# Residue replacements in a minibinder against alpha- and gamma-adaptin-binding protein p34

Target sequence (p34, possibly a single domain of it): MSASEDYEEQEDTATTVPSVLITSCDIGFNEQDLIKQILGTTSLPEPSKQEDTVVWYPWTINNKYYTADVSLCVVPSTYQMTSEIAQSMQAFIAYFDSTVKDGLERLSPWISVVEDLAPEVLILVCDRVCESGVSRHEAHQWCLAHAFELVELSPEDLPDEEGKSFCVLFFK

Starting design, a 79-residue minibinder: GRRRMSSIFYLLFLIIAAFLRFQGAKVKFERNDDDNTFTLTVDDETVTFDDDDDDDDDAAVIRRFNRFAARALARRRRQ

Computed backbone of the complex, before any changes:
Amino acid sequence: MSASEDYEEQEDTATTVPSVLITSCDIGFNEQDLIKQILGTTSLPEPSKQEDTVVWYPWTINNKYYTADVSLCVVPSTYQMTSEIAQSMQAFIAYFDSTVKDGLERLSPWISVVEDLAPEVLILVCDRVCESGVSRHEAHQWCLAHAFELVELSPEDLPDEEGKSFCVLFFK
Amino acid sequence: GRRRMSSIFYLLFLIIAAFLRFQGAKVKFERNDDDNTFTLTVDDETVTFDDDDDDDDDAAVIRRFNRFAARALARRRRQ
Repeated sequence: MSASEDYEEQEDTATTVPSVLITSCDIGFNEQDLIKQILGTTSLPEPSKQEDTVVWYPWTINNKYYTADVSLCVVPSTYQMTSEIAQSMQAFIAYFDSTVKDGLERLSPWISVVEDLAPEVLILVCDRVCESGVSRHEAHQWCLAHAFELVELSPEDLPDEEGKSFCVLFFK
Repeated sequence: GRRRMSSIFYLLFLIIAAFLRFQGAKVKFERNDDDNTFTLTVDDETVTFDDDDDDDDDAAVIRRFNRFAARALARRRRQ
């Protein structure tokens, strides 16, 4: 842990970079694909930091109107919150498996954690709702109960390629 | 029905709203499923997006959002 003594200066500034914590309760979900979609890239950038099972990716939002730095922090679903991440987390993203009826129950360990930390935004993500698993009505009611916003990455009526095009436009 | 606004755009919008709140802006957003609209209020300014409307000018919607965010950030710096 030889880098810790040089790293401490960043803790004391009023310019702390906000982070987005990303986790998945769907074993088959590839978080790297979501990161690439958010960044609007075809490949992952080099992580800005990697420690144990936690990976940080840098995200600079740069357009002709403003620039903002954000950190995307990817954690496993079994992650135990640390003070470092708790201090910087302003958004929480949880991906869930909508194809099984108990898909939302797998998020239960996170509910008390995010209630204590109260990030600015809580986001529930799936490819699309599934009437034989977690229906849109059920997901919406769960989100209302826990103050989450639902995002379906691939709703049945929207082509995947069109979604990727909007990411590019957003950062132009 | 096909949504006009990309689902990934909505995700990015939510993340940036959190960033604005972190910078001290009073950010409120509401989704109205009856009208298929999304409303963003930053401090005392409000903009509404029609999530169901295909106006063929997605770049203009994104520019409006980015300009709105830039004004909010500029106000925070003056305070």

The binder's first helix lay across a largely hydrophobic target surface that included Ile38, Trp59, Val121, Ile123 and Val151, with Pro18 and Gln90 near the helix's C-terminal end. Its second helix rested against target Tyr65 and Tyr66.

All structures and binding changes described here came from computational prediction, and none was measured in the laboratory. Each mutant was made from, and compared with, the best design up to that point, termed the reference. Replaced residues always belong to the binder.

## Leu11→Val

Leu11, in the first helix, packed against target Ile38, Ile123 and Val151. Replacing it with valine was predicted to leave the stability of the complex about the same, and the starting design remained the reference. Val11 reached the same partners, suggesting that this hydrophobic patch could accept a slightly shorter aliphatic side chain.

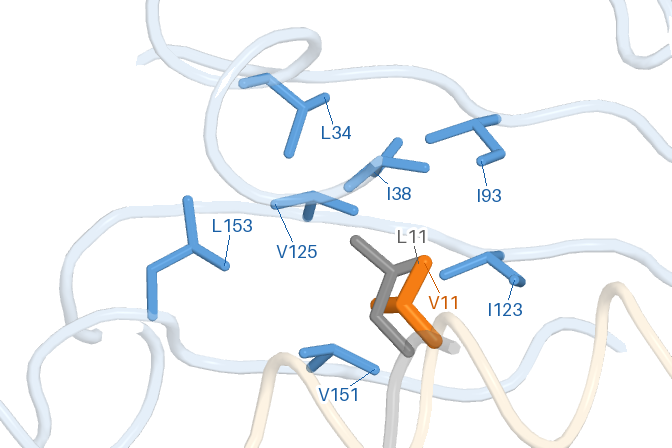
Leu11→Val near target Ile38, Ile123 and Val151, with the old side chain in gray, the new one in orange and target residues in blue. Throughout, dashed lines are the polar contacts of just the one model drawn; the text follows the consensus of the predictions, so the two can differ.

## Asp33→Tyr

Asp33 sat in a loop and had no persistent contact with the target. Tyrosine at this position was predicted to stabilize the complex, and the mutant became the reference. Tyr33 packed against target His140, while binder Phe9 and Phe13 picked up contacts with target Phe166 and Phe170, respectively. The larger aromatic side chain probably extended the interface to a histidine that aspartate had not engaged.

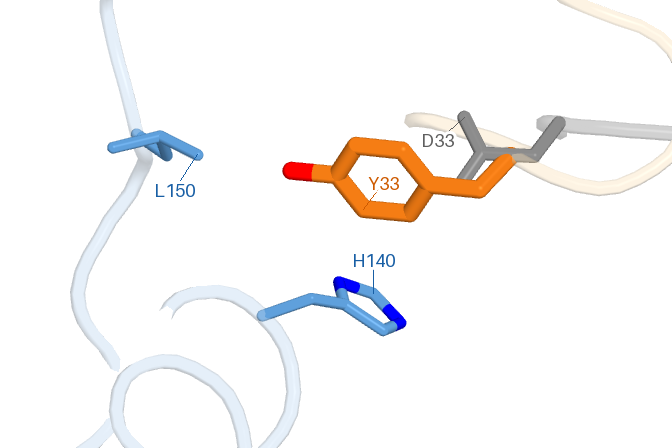
Asp33→Tyr beside target His140 and Leu150.

## Phe22→Trp

Phe22, toward the end of the first helix, touched target Thr16, Pro18 and Gln90. Its replacement with tryptophan had a predicted stabilizing effect and was carried forward with Tyr33. Trp22 kept Pro18 and Gln90 but gained no new partner, so the contacts alone did not explain the improvement. The broader indole ring may have covered these loop residues more fully.

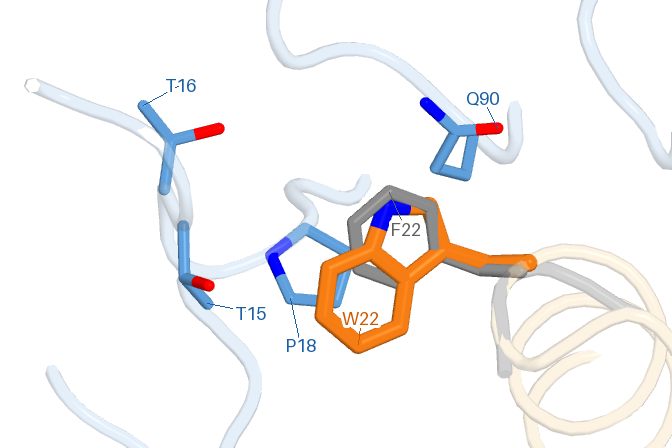
Phe22→Trp with target Thr15, Thr16, Pro18 and Gln90.

## Gly1→Asn

Gly1, at the binder's N-terminus, made no lasting contact with the target. With asparagine there, the predicted stability was essentially unchanged, and the reference was retained. Asn1 also stayed clear of the target, consistent with a position outside the interface.

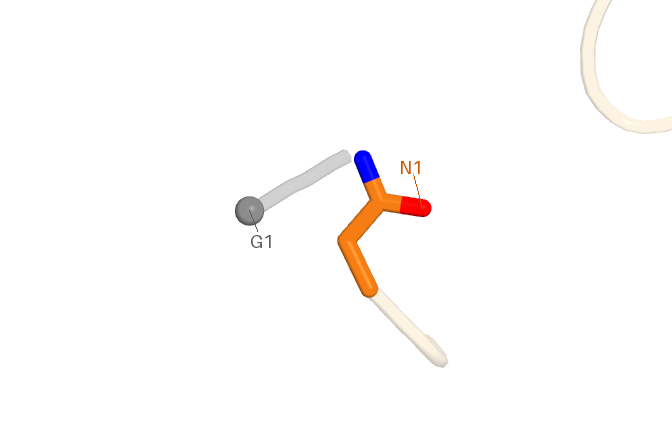
Gly1→Asn, with the old binder overlaid on the new pose and no target residue close enough to be drawn.

## Ser7→Pro

In the reference, Ser7 at the start of the first helix only grazed target Val151 and Glu152. Proline was predicted neither to stabilize nor to destabilize the complex and was not adopted. Pro7 packed against target Glu152, Leu153, Pro155 and Leu158, and binder Arg4 formed a salt bridge with target Asp157. Proline is often tolerated in the first turn of a helix, but why the added contacts brought no benefit was unclear.

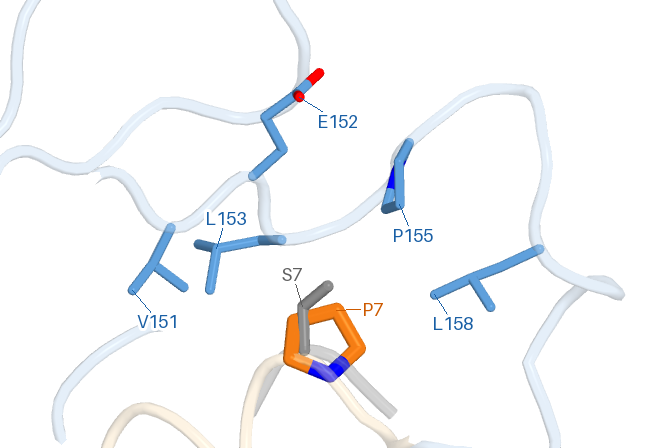
Ser7→Pro next to target Val151, Glu152, Leu153, Pro155 and Leu158.

## Leu11→Ser and Arg67→Phe

Leu11 was by now packed among target Ile38, Ile93, Ile123 and Val151, while Arg67 in the second helix lay against target Tyr65. Together, the replacements were predicted to destabilize the complex, and both were dropped.

Ser11 retained only Ile123, whereas Phe67 still touched Tyr65. The binder shifted, and its Tyr10 lost a hydrogen bond to target Glu149. A small polar side chain in a hydrophobic patch was a plausible cause, and would fit the tolerance of valine there, but neither replacement was tested alone.

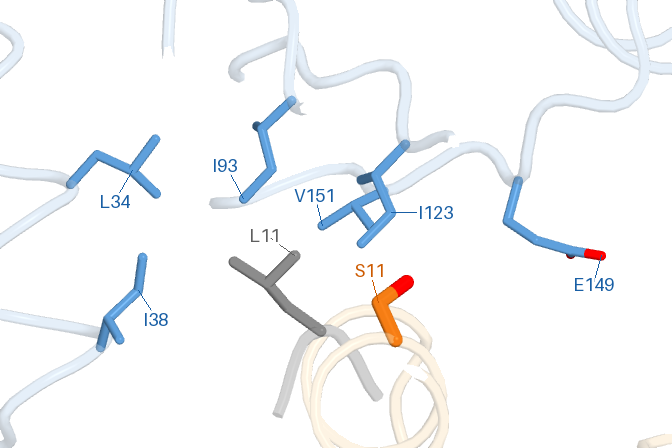
Leu11→Ser among target Ile38, Ile93, Ile123 and Val151.

## Phe9→Ile

Phe9, in the first helix, lay against target Phe166 and Phe170. Isoleucine made no appreciable difference to the predicted stability, so the reference stood. Ile9 kept Phe166 and gave up Phe170. Partial hydrophobic coverage of this pair appeared sufficient, with no need for an aromatic ring.

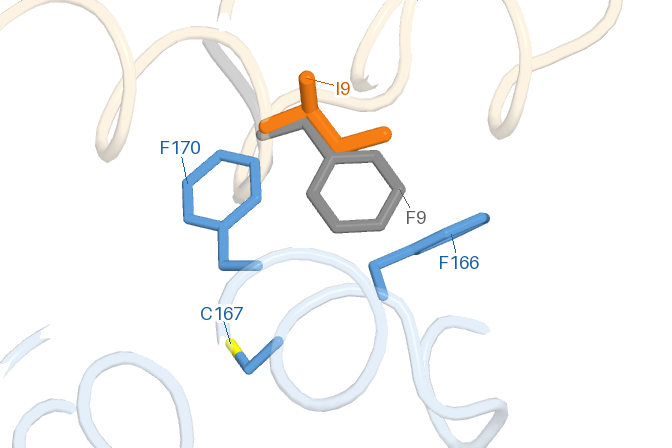
Phe9→Ile facing target Phe166, Cys167 and Phe170.

## Phe29→Ala and Leu73→Gly

Phe29, on the binder's first strand, contacted target Val121 and Glu149, and Leu73 in the second helix contacted target Tyr66. This mutant was predicted to destabilize the complex severely and was discarded.

The binder moved, leaving Ala29 only brushing target Cys167 and Val168 and Gly73 without a stable partner. Binder Tyr33 also lost target His140. Removing two large hydrophobic side chains may have weakened both the interface and the binder's own fold, particularly as glycine favors helices poorly. The individual contributions could not be separated.

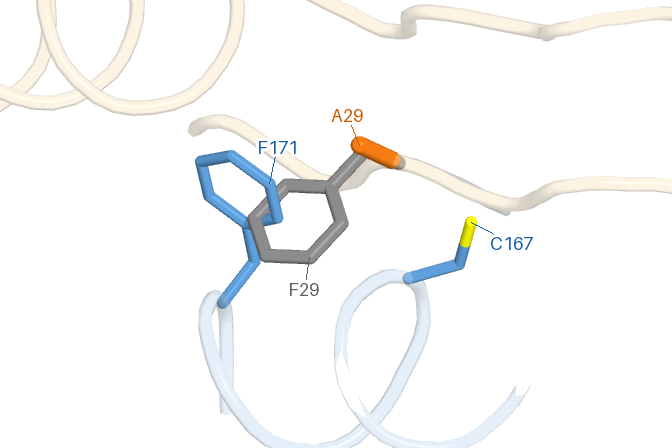
Phe29→Ala with target Cys167 and Phe171, the old binder overlaid on the new pose.

## Trp22→Asn

Trp22 rested on target Pro18 and Gln90. A large predicted destabilization followed its replacement with asparagine, and tryptophan was kept. Asn22 still reached Gln90 but no longer touched Pro18. Aromatic rings pack well against proline, and the order of tryptophan, then phenylalanine, then asparagine suggested that this site rewarded a broad ring.

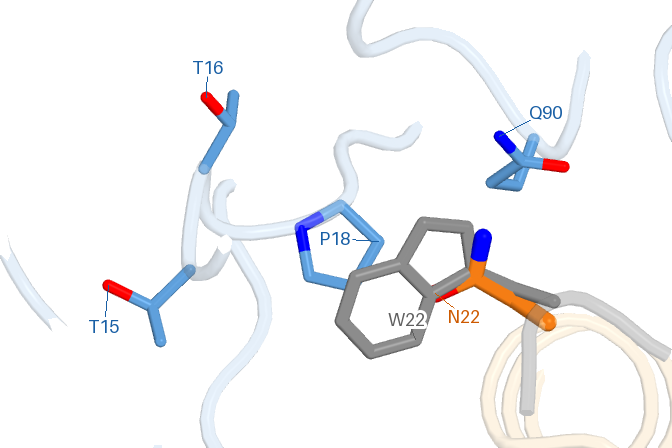
Trp22→Asn near target Pro18 and Gln90.

## Phe9→Leu and Ile16→Val

Phe9 contacted target Phe166 and Phe170, and Ile16, further along the same helix, contacted target Ile61 and Phe170. The double mutant was predicted to form about as stable a complex as the reference, which it did not displace.

Leu9 held on to Phe170, while Val16 only skimmed Ile61, Tyr66 and Phe170. Both positions remained hydrophobic, which may explain the tolerance. Binder Phe29 also lost target Val121 and Glu149, and binder Leu11 lost target Ile93, so these contacts did not appear essential.

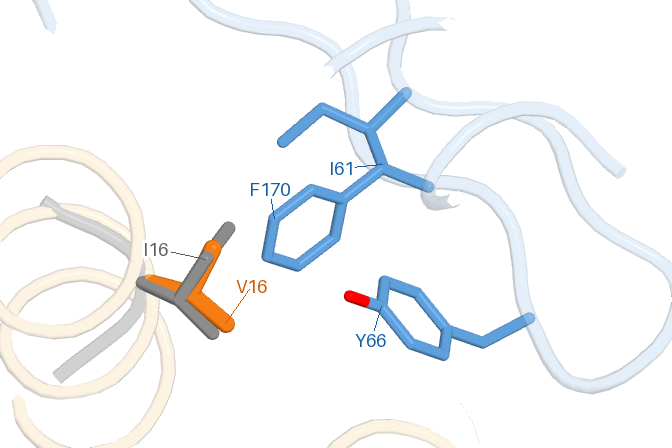
Ile16→Val beside target Ile61, Tyr66 and Phe170.

## Phe13→His

Phe13, in the first helix, had no consistent target contact in this reference. Histidine was predicted to destabilize the complex and was not retained. His13 did pack against target Phe166 and Phe170, although binder Phe9 lost Phe170. The more polar imidazole may have suited these phenylalanines poorly, or Phe13 may have supported the binder's own packing; the contacts did not settle the cause.

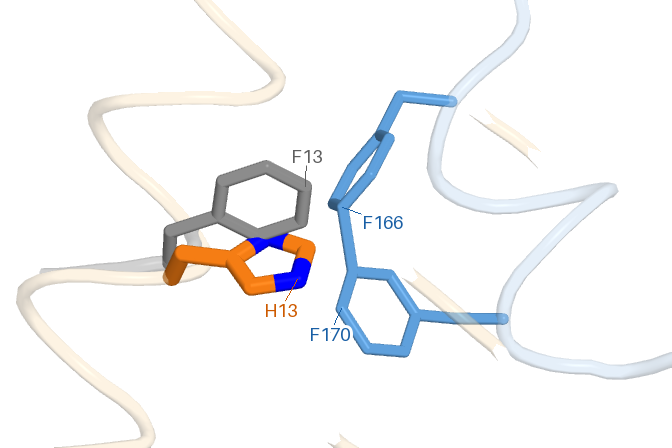
Phe13→His with target Phe166 and Phe170.

## Leu12→Ala

Leu12 projected from the first helix toward target Ile38, Trp59, Cys167 and Phe170. Shortening it to alanine lowered the predicted stability of the complex, and the reference was unchanged. Ala12 maintained only a marginal contact with Trp59. A methyl group was probably too small to fill the hydrophobic space that leucine had occupied.

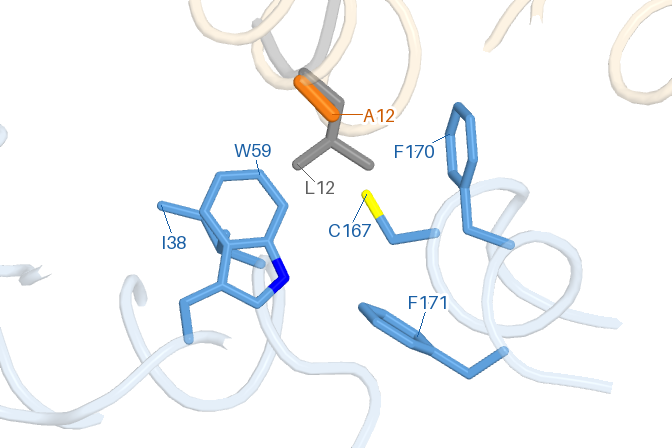
Leu12→Ala among target Ile38, Trp59, Cys167 and Phe170.

## Ala70→Lys

Ala70, in the second helix, sat against target Tyr65 and Tyr66. The lysine mutant was predicted to be destabilizing and was set aside. Lys70 touched Tyr65 but not Tyr66. A long, charged side chain probably fitted less well where alanine had let the helix approach both rings closely.

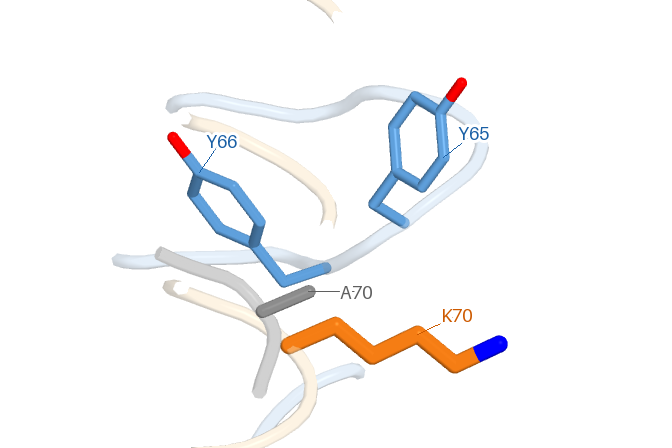
Ala70→Lys against target Tyr65 and Tyr66.

## Tyr33→Ala and Ala69→Glu

Tyr33 packed against target His140, and Ala69 in the second helix against target Tyr66. The combination was predicted to destabilize the complex markedly, so neither replacement was carried forward.

Ala33 lost contact with the target. Glu69 packed against Tyr66 and hydrogen-bonded to it, but binder Asn66 lost its own hydrogen bond to that tyrosine. Given the earlier gain from Tyr33, its removal probably contributed. Glu69 may have added to the penalty by placing a charge against the ring, although it was not tested separately.

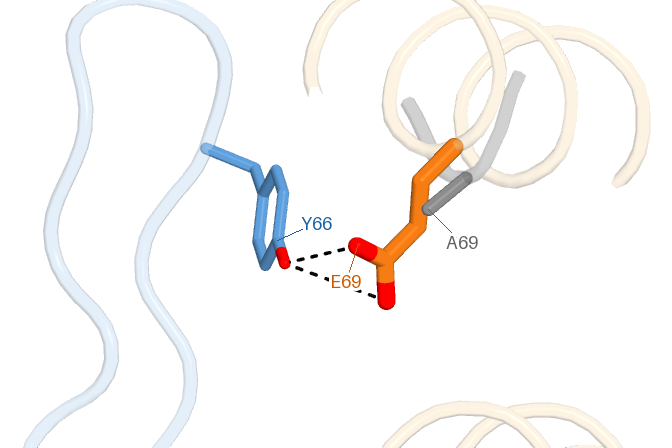
Ala69→Glu beside target Tyr66.

## Phe19→Tyr and Arg21→Met

In the later turns of the first helix, Phe19 touched target Pro18 and Ala68, and Arg21 touched target Glu120. This pair of replacements was predicted to stabilize the complex, and the mutant became the reference.

Tyr19 kept its partners and added target Val70, while Met21 packed against both Glu120 and Val121. Tyrosine's extra reach and methionine's flexible, nonpolar chain may each have improved the packing, but the gain could not be assigned to either one.

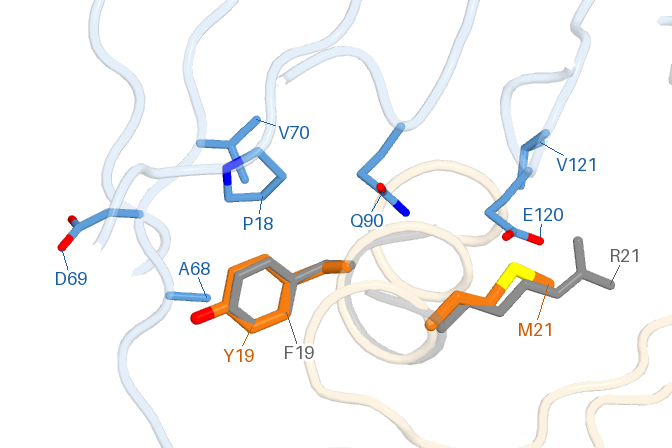
Phe19→Tyr and Arg21→Met with target Pro18, Ala68, Val70, Glu120 and Val121.

## The final design

The best design overall combined Phe19→Tyr, Arg21→Met, Phe22→Trp and Asp33→Tyr. It was predicted to form a far more stable complex than the starting design, and its interface was modelled with confidence.

Final sequence: GRRRMSSIFYLLFLIIAAYLMWQGAKVKFERNYDDNTFTLTVDDETVTFDDDDDDDDDAAVIRRFNRFAARALARRRRQ

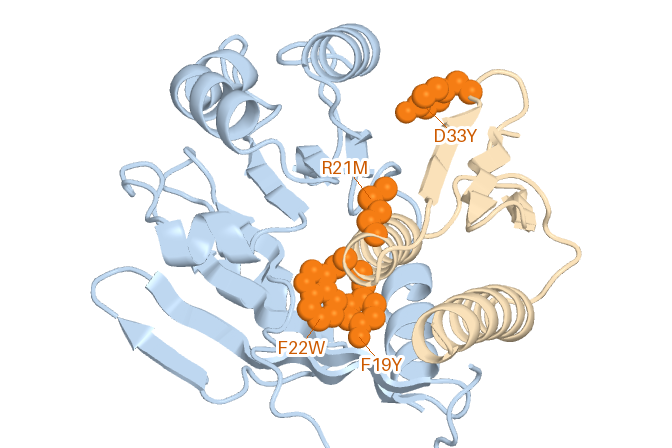
The whole final complex, with the target in pale blue, the binder in pale orange and the side chains that differ from the start as orange spheres.

## What the predictions favored for this target

The predictions favored a hydrophobic first helix as the center of the interface. Binder position 11 accepted leucine or valine against target Ile38, Ile123 and Val151, while position 12 preferred leucine to alanine beside target Trp59 and Phe170. Position 9 tolerated phenylalanine, isoleucine or leucine, and position 13 favored phenylalanine over histidine.

Around this center, large aromatic side chains were preferred: tryptophan at binder position 22 against target Pro18 and Gln90, and tyrosine at position 33 against target His140. Tyr19 and Met21 were favored as a pair, reaching target Val70 and Val121. On the second helix, alanine suited position 70, and possibly 69, against the target's Tyr65–Tyr66 patch.

The replacements to avoid were those that shrank the side chains at binder positions 12 and 22 or put lysine at 70. Ser11, Ala29, Gly73 and Glu69 were also suspect, though each was seen only in a double mutant, as was Phe67. New contacts alone, as with Pro7 and His13, did not ensure a more stable predicted complex.